Biochemist: The target is a DUF4325 domain-containing protein from Chryseobacterium, possibly one domain of it. Its sequence is: MRKIKINIGGKERVAKLGLGFLEQLTKSENISIIDFLKKFETETLFILPKMLFHSISYNDKIEGLEIDYKLSDVYDWVDDLGIQHETIINFNSAFAESIRTHIPNEEGKKVPQKKVEKK
The binder is a minibinder of 85 residues with three helices, and it starts as: NEEERKEELLEEFEEKSEEVEEEIEKLKETGGGKEKVIELFEDFAKVSKELMKFYKENGNYIEFFLVFIQYFNILARVLRVLLSQ

The two are predicted to dock like this:
């Protein structure tokens, strides 16, 4: 799914997932997509707010909406929710699904948030 | 036999993740079985780490990431259910 509604930071926001968000993120962090993905194992808690910030701000920019929050605000939003919150879990699942479109095989379909529909 | 090892790990990863999720649902319904959830998660984590290592060593970083996200989400679900008890 390319767009996901997220209740975070006191209101309903839209995160746009896909190549545009990834381009914005990798440029801002001055790293390649591969190096960014490799960091997940070691820096998960700090990468997650960055993913949220860039996916939400990318959508707001495209829609012509005001971006009145900073990365530091998104860290606070994640702290308030906790990584176990359903909102965070659903965002991770949506991000994984958006990335899966680049792996044309059954292995990508075995990620569990999805299996209720097919296998 | 690298391909067979990959398929074995992937099958185990799927099976273990389902076992954790099933036990989480039982804990939500009955309030019992915390130790079993933890035991099953530890087994799942071991297989997850082996599969992630396999993908990293072979340069399959997208697959590595997908396994990690699944692992992380199941960890989050385990934490959620354990903290709510």
């Amino acid at each position: 799914m390319r767009k996901i509604k997220i209740n975070i930071g006191g209101k309903e926001r839209v995160a746009k997932l896909g190549l545009g968000f990834l381009e914005q993120l990798t440029k801002s962090e001055n790293i390649s997509i591969i190096d960014f993905l490799k960091k997940f194992e070691t820096e998960t808690l700090f990468i997650l707010p960055k993913m949220l910030f860039h996916s939400i701000s990318y959508n707001d920019k495209i829609e012509g909406l005001e971006i009145d929050y900073k990365l530091s605000d998104v860290y606070d939003w994640v702290d308030d929710l906790g990584i176990q919150h359903e909102t965070i879990i659903n965002f991770n699942s949506a991000f994984a699904e958006s990335i899966r479109t680049h792996i044309p095989n059954e292995e990508g379909k075995k990620v569990p948030q999805k299996k209720v529909e097919k296998k | 036999n690298e391909e067979e090892r990959k398929e074995e790990l992937l099958e185990e990863f799927e099976e273990k993740s389902e076992e954790v999720e099933e036990e989480i649902e039982k804990l939500k319904e009955t309030g019992g079985g915390k130790e079993k959830v933890i035991e099953l998660f530890e087994d799942f984590a071991k297989v997850s780490k082996e599969l992630m290592k396999f993908y990293k060593e072979n340069g399959n970083y997208i697959e590595f990431f997908l396994v990690f996200i699944q692992y992380f989400n199941i960890l989050a679900r385990v934490l959620r259910v354990l903290l709510s008890q």
Where does it sit?

Structural biologist: Mostly on target helices, through its own helix 3. Binder Phe65 lies among target Leu37, Phe40, Phe95 and Ile99, with binder Phe68 and Ile69 alongside on Phe40. Binder Asn73 hydrogen-bonds to target Asn92 and Ser93. Further along, binder Ala76 and Arg80 meet target Gln84, which is in a loop. From helix 2, binder Lys56 forms a salt bridge with target Glu41. All of this, structures and outcomes alike, is computed from models and interface scores; nothing here has been measured.

Biochemist: Start with Y55I, in helix 2. Is the variant predicted to be a stronger binder?

Structural biologist: No, it's predicted to be weaker, so the starting design remains the parent. Tyr55 makes only light contact with target Glu107, and the model of the variant gives no reliable docked arrangement. The contacts therefore don't explain the loss.

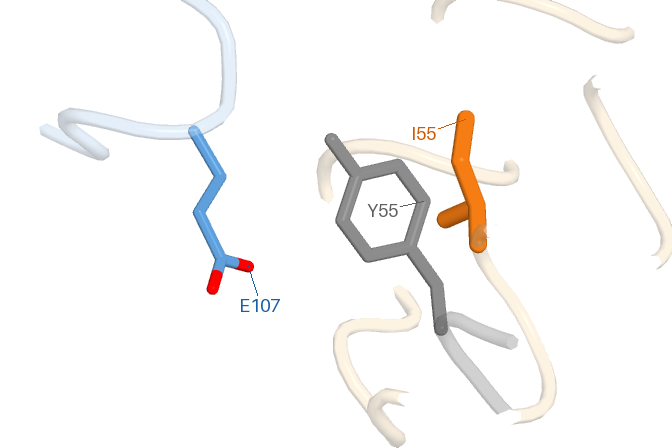
Close-up of Y55I, with the old side chain in gray, the new one in orange and target residue Glu107 in blue. Each close-up shows one of several predicted models, with close polar atoms joined by dashes; the text follows the consensus of the predictions, so the two can differ.

Biochemist: Next, I62D + R80K, both in helix 3. Sort the pair into one of three predicted bins: stronger binder, weaker binder, or no change.

Structural biologist: Weaker binder, by prediction, and the parent stays. In the parent, Ile62 packs against target Ile103 and Arg80 against target Gln84. The variant has no trustworthy pose, so its new contacts can't be read. A charged Asp facing a greasy isoleucine is a plausible culprit, but the two substitutions aren't separated.

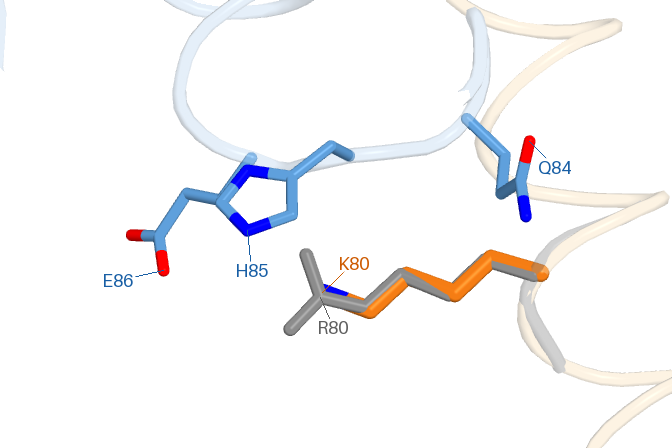
Close-up of R80K, laid onto the earlier design's pose, with target residues Gln84, His85 and Glu86.

Biochemist: Now A76L + L79I, also in helix 3. Does the model say they improve complementarity at the interface with the target?

Structural biologist: Yes, predicted binding improves by a large margin, and this design becomes the parent. Ala76 already touches target Gln84 and Ile89; Leu76 keeps both and adds Ile83. Ile79 packs on Gln84, where Leu79 made only slight contact. Phe72 gives up its contact with Ile83. The likely reason is more hydrophobic surface buried at this end of the site, though the two changes share the credit.

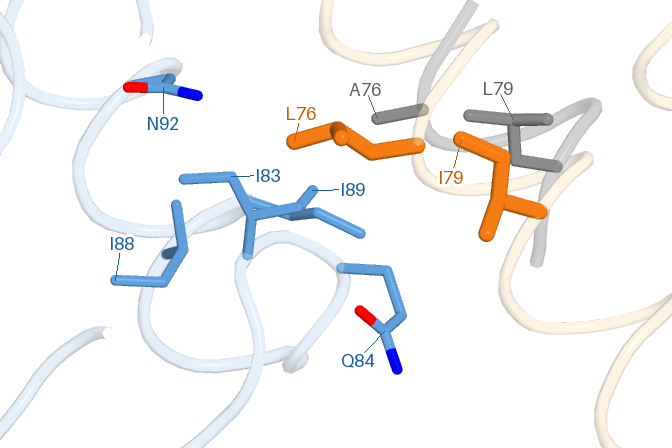
Close-up of A76L + L79I, with target residues Ile83, Gln84, Ile88, Ile89 and Asn92.

Biochemist: Take E21R + K56E + R77Y + R80L, which touches all three helices. Would the variant be expected to hurt the binder's grip on the target?

Structural biologist: Yes, it's predicted to weaken binding severely, and the parent stands. Before the change, Lys56 pairs with target Glu41, Arg80 packs on Gln84, Arg77 brushes Ile89, and Glu21 has no lasting contact. Afterwards there is no dependable pose to inspect. Glu56 would put a negative charge where a positive one had met Glu41, which probably contributes, but four changes came together.

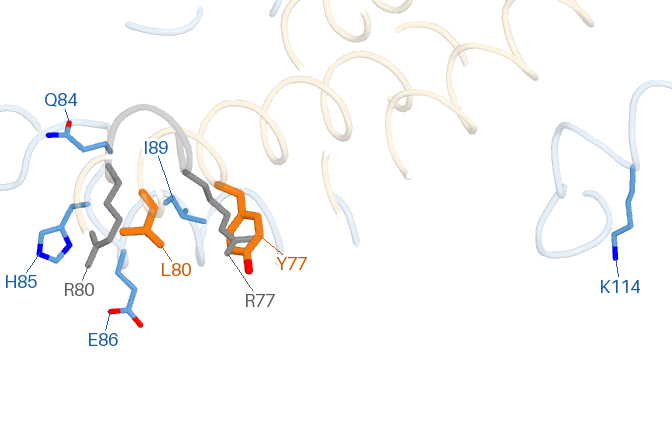
Close-up of R80L and R77Y, with target residues Gln84, His85, Glu86, Ile89 and Lys114.

Biochemist: Then E21L + L83V, one in helix 1 and one near the end of helix 3. Tell me what they do to predicted affinity for the target.

Structural biologist: They leave it about unchanged, by prediction, and the parent is kept. Leu21 gains a faint contact with target Lys114, while Val83 loses the faint one Leu83 had with Gln84. Both positions sit at the margin of the interface in this parent, which fits the small effect.

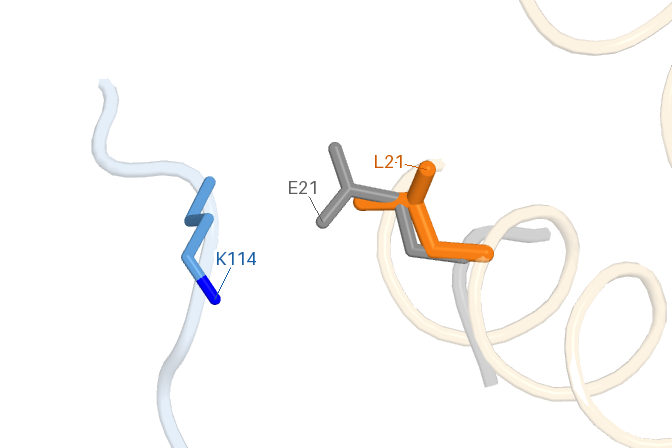
Close-up of E21L, with target residue Lys114.

Biochemist: K6R + L10S + K56Y + F65Y covers helices 1, 2 and 3. Is this variant a stronger binder in the model?

Structural biologist: No, it's predicted to be far weaker, so the parent doesn't change. Tyr65 still packs on target Leu37, Phe40 and Phe95 but loses Ile99. Tyr56 packs on Lys38 in place of the salt bridge to Glu41. Ser10 drops Leu10's contact with Lys110, and residue 6 has no steady contact either way. Met52 does gain packing on Glu41. A polar hydroxyl in the greasy pocket and a lost charge pair are the likeliest costs, though they can't be ranked.

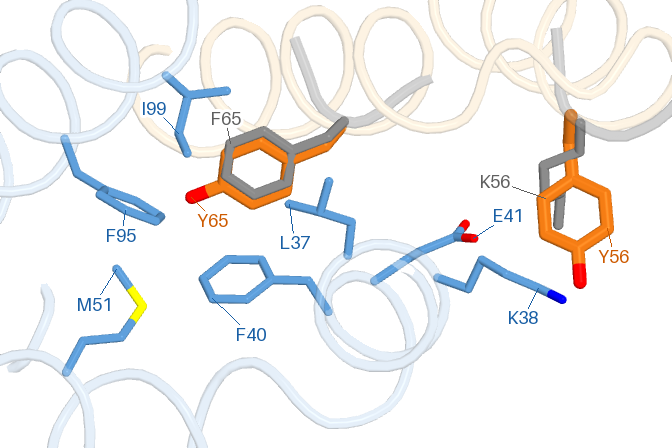
Close-up of F65Y and K56Y, with target residues Leu37, Lys38, Phe40, Glu41, Met51, Phe95 and Ile99.

Biochemist: Sort L10E + L66Q + Q70T + F72Q, one in helix 1 and three in helix 3, by predicted effect: stronger, weaker, or no change?

Structural biologist: Weaker binder, and by a large predicted margin; the parent holds. In the parent, Leu66 packs on target Ala96 and Val111, Phe72 on Thr44 and Leu10 on Lys110, while Gln70 only grazes Pro112. The variant yields no pose worth reading. Swapping hydrophobic side chains for polar ones at 66 and 72 probably costs buried surface, but no single change can be blamed.

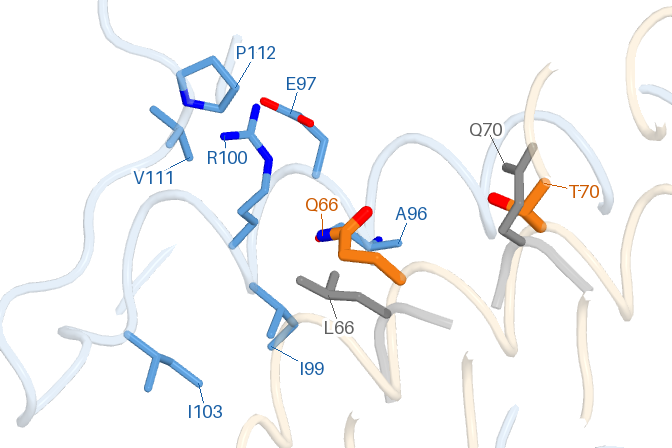
Close-up of L66Q and Q70T, with target residues Ala96, Glu97, Ile99, Arg100, Ile103, Val111 and Pro112.

Biochemist: What about F13Y in helix 1 with I62E + F64Y in helix 3? Do they improve the computed complementarity with the target?

Structural biologist: No, predicted binding worsens, and the parent remains. Glu62 lies against target Ile99 and Ile103, where Ile62 packed on Ile103. Tyr64 keeps its packing on Glu41 and adds a hydrogen bond to it, yet the Lys56 salt bridge to that same glutamate disappears. Tyr13 has a weaker hold on Pro112 than Phe13 had. A charge set against two isoleucines is a reasonable suspect, not a proven one.

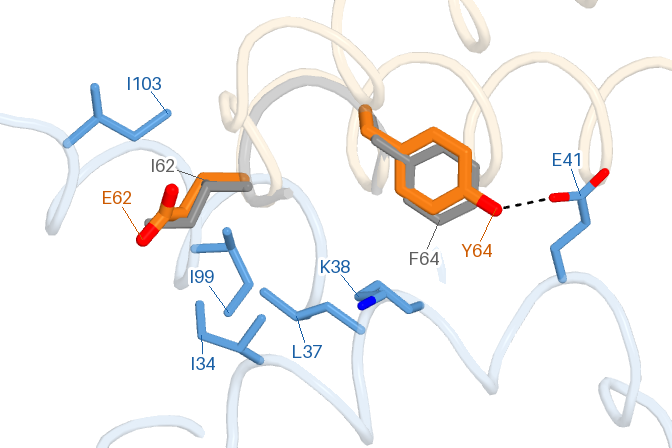
Close-up of I62E and F64Y, with target residues Ile34, Leu37, Lys38, Glu41, Ile99 and Ile103.

Biochemist: I62V changes that helix 3 position alone. Would you expect it to hurt the binder's grip on the target?

Structural biologist: No, it's predicted to improve it, and I62V is carried into the new parent. Val62 packs on target Ile103, just as Ile62 does, so the contacts don't show where the gain comes from. They do show that a smaller aliphatic side chain is enough to keep this one.

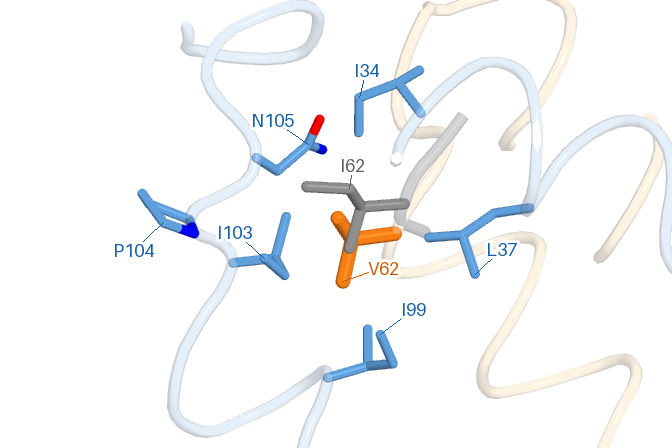
Close-up of I62V, with target residues Ile34, Leu37, Ile99, Ile103, Pro104 and Asn105.

Biochemist: N73V is another single substitution in helix 3. Tell me what it does to predicted affinity for the target.

Structural biologist: It lowers it sharply, in the model, and the parent is retained. Asn73's side chain hydrogen-bonds to target Asn92, Ser93 and the backbone of Ile89. Val73 keeps only packing on Asn92. Ile69 gains Ala96 and Phe72 gains Asn92, but that doesn't compensate. Valine's side chain can't hydrogen-bond, and since nothing else changed, losing those bonds is the natural explanation.

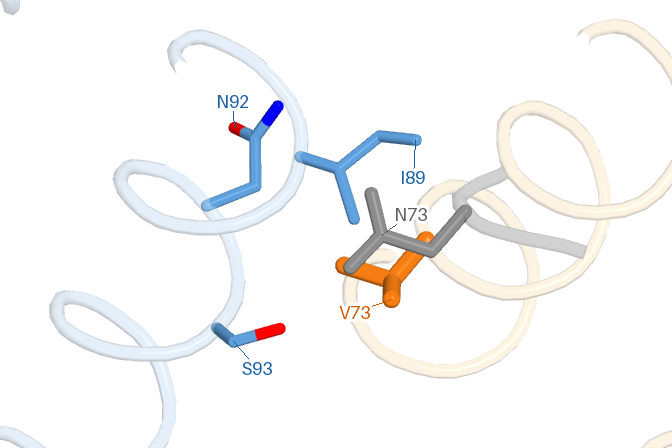
Close-up of N73V, with target residues Ile89, Asn92 and Ser93.

Biochemist: Consider F41L in helix 2 with F64S + R77K in helix 3. Is the variant predicted to be a stronger binder?

Structural biologist: Yes, stronger by prediction, and all three substitutions join the parent. Phe64 packs on target Glu41; Ser64 hydrogen-bonds to it instead. Met52 now packs on Glu41 as well, and the backbone of Phe65 hydrogen-bonds to it. Lys77 keeps Arg77's packing on Ile89, and residue 41 has no steady target contact before or after. A small polar side chain may suit the acidic Glu41 better than a phenyl ring, but the gain belongs to the set.

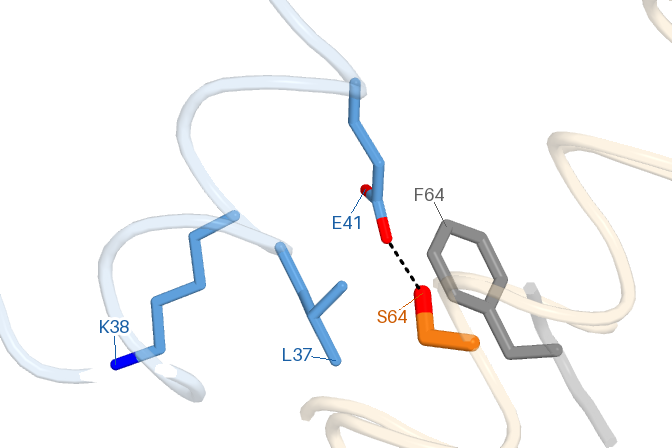
Close-up of F64S, with target residues Leu37, Lys38 and Glu41.

Biochemist: Sort L66F + F72I + L83F, all in helix 3, into a predicted bin: stronger binder, weaker binder, or no change.

Structural biologist: Weaker binder, the model says, so the parent is unchanged. The pose shifts. Phe66 reaches target Glu97 and Arg100 as well as Ala96, and Glu63 picks up a salt bridge with Arg100. In exchange, the hydrogen bonds from Ser64 and the Phe65 backbone to Glu41 vanish, and Phe65 loses Ile99. Ile72 only skims Asn92, where Phe72 packed on Thr44 and Leu48; Phe83 still packs on Gln84. The larger ring at 66 may be what displaces the helix, though that isn't isolated.

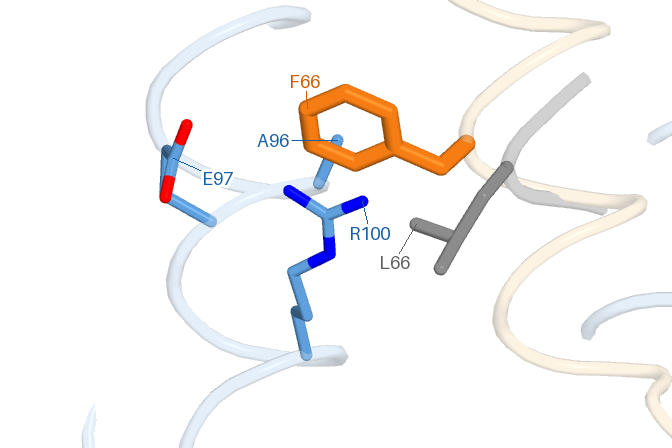
Close-up of L66F, with target residues Ala96, Glu97 and Arg100.

Biochemist: I79V trims one helix 3 side chain. Does it improve the modelled complementarity with the target?

Structural biologist: No, predicted binding is about unchanged, and the parent keeps Ile79. Both side chains pack on target Gln84. They are similar in shape and greasiness, so a near tie makes sense.

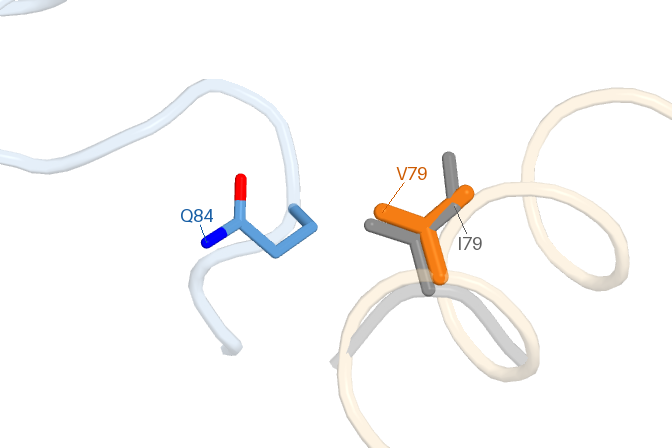
Close-up of I79V, with target residue Gln84.

Biochemist: E2I + N60L + R80N + L83K spans helix 1, a loop and helix 3. Would this variant be expected to hurt the grip on the target?

Structural biologist: No, it's predicted to improve it, and all four substitutions enter the parent. Asn80 still packs on target Gln84, as Arg80 did, and its side chain adds a hydrogen bond to that residue's backbone. Lys83 keeps the packing on Gln84 that Leu83 had. Leu60 grazes Glu106, and residue 2 has no steady contact in either version. The new hydrogen bond is the clearest change, but the credit is shared.

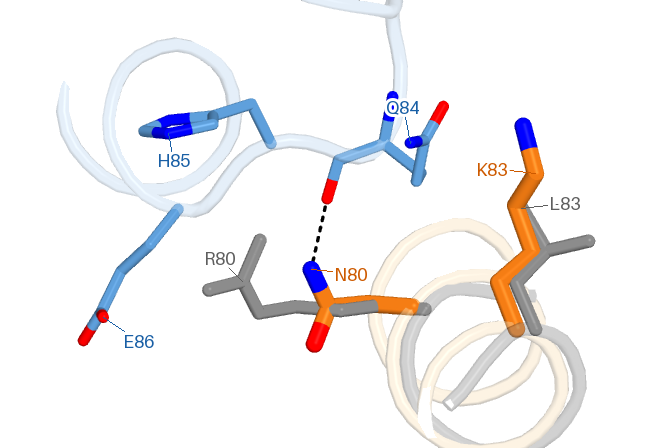
Close-up of R80N and L83K, with target residues Gln84, His85 and Glu86.

Biochemist: Next is S64E + L66I + F72H + N80F, all in helix 3. Tell me what this does to predicted affinity for the target.

Structural biologist: It lowers it greatly, by prediction, and the parent stays put. The pose moves. Glu64 sits close to target Glu41, where Ser64 had a hydrogen bond, and the Lys56 salt bridge and Phe65 backbone hydrogen bond to Glu41 go too. Phe80 packs on Gln84 without Asn80's hydrogen bond, and Glu63 leaves Asn105. Ile66 adds Ile99 to Ala96 and Arg100, His72 keeps Thr44, and Val62 gains Ile103. Repulsion between two glutamates is a likely part of the loss.

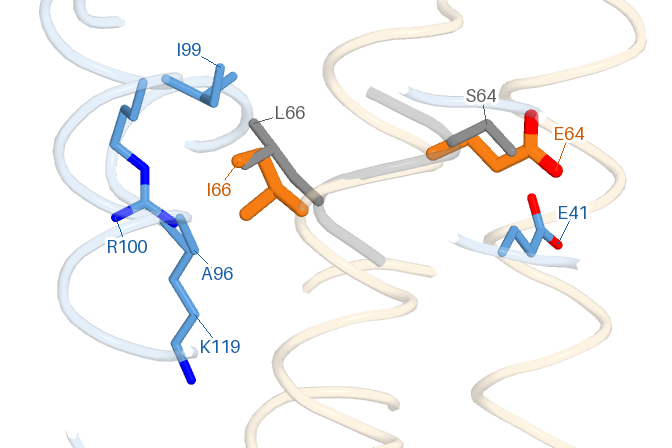
Close-up of L66I and S64E, with target residues Glu41, Ala96, Ile99, Arg100 and Lys119.

Biochemist: And I2L in helix 1 with F65A + I69M + N80K in helix 3: is that a stronger binder, as predicted?

Structural biologist: No, it's predicted to be weaker, and the parent is kept. Ala65 holds only target Leu37, losing Phe40, Phe95 and Ile99, though its backbone hydrogen bond to Glu41 survives. Met69 trades Asn92 for Phe95 while keeping Phe40 and Ala96. Lys80 gains a salt bridge with Glu86 but loses the hydrogen bond to Gln84's backbone. The pose shifts, with Leu66 gaining Ile99 and Glu63 losing Asn105; residue 2 stays out of contact. The emptied pocket at 65 is the most likely cost, though not an isolated one.

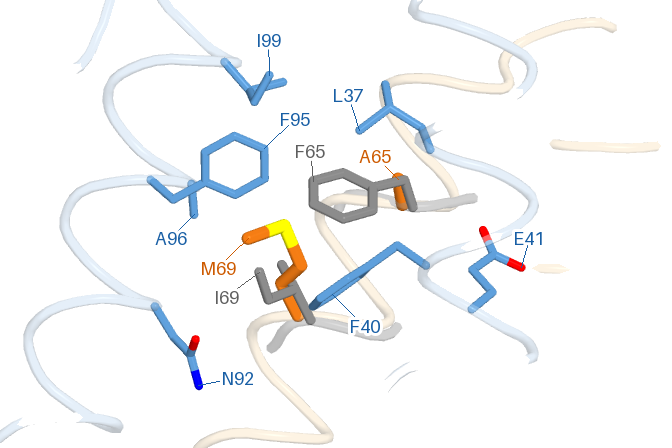
Close-up of F65A and I69M, with target residues Leu37, Phe40, Glu41, Asn92, Phe95, Ala96 and Ile99.

Biochemist: So which design comes out on top?

Structural biologist: The parent that carries E2I + N60L + R80N + L83K along with the earlier accepted changes. It is predicted to be far better than the start, with a confident modelled interface: NIEERKEELLEEFEEKSEEVEEEIEKLKETGGGKEKVIELLEDFAKVSKELMKFYKENGLYVESFLVFIQYFNILLKVINVLKSQ

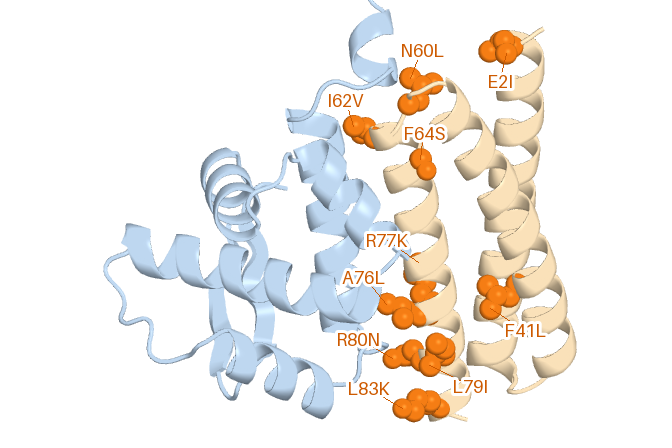
The whole final complex, with the target in pale blue, the binder in pale orange and the side chains that differ from the start as orange spheres.

Biochemist: What does this target want from a binder, then?

Structural biologist: The predictions favor a helix that is greasy in the middle and polar at chosen points. At 65, keep phenylalanine for the pocket of Leu37, Phe40, Phe95 and Ile99; the sets carrying tyrosine or alanine there both do worse. Phe68 and Ile69 extend that greasy patch over Phe40. Leucine at 66 and phenylalanine at 72 look best left alone, since every set that changes them loses, though neither is tested singly.

The firmest lesson is Asn73: keep its hydrogen bonds to Ile89, Asn92 and Ser93, because valine alone costs a great deal. Around Glu41, the predictions favor lysine at 56 and a small polar serine at 64, and advise against adding acids nearby. At 62, valine beats isoleucine on its own, while the sets with Asp or Glu fare worse.

Near Gln84, leucine at 76 and isoleucine or valine at 79 suit the surface. Asparagine at 80 comes with a gain, whereas sets with lysine, leucine or phenylalanine there lose, for reasons that may lie partly elsewhere. Above all, avoid buying one new contact at the price of a shifted pose: several sets gain contacts around Ile99 or Arg100 and are still predicted to bind less well.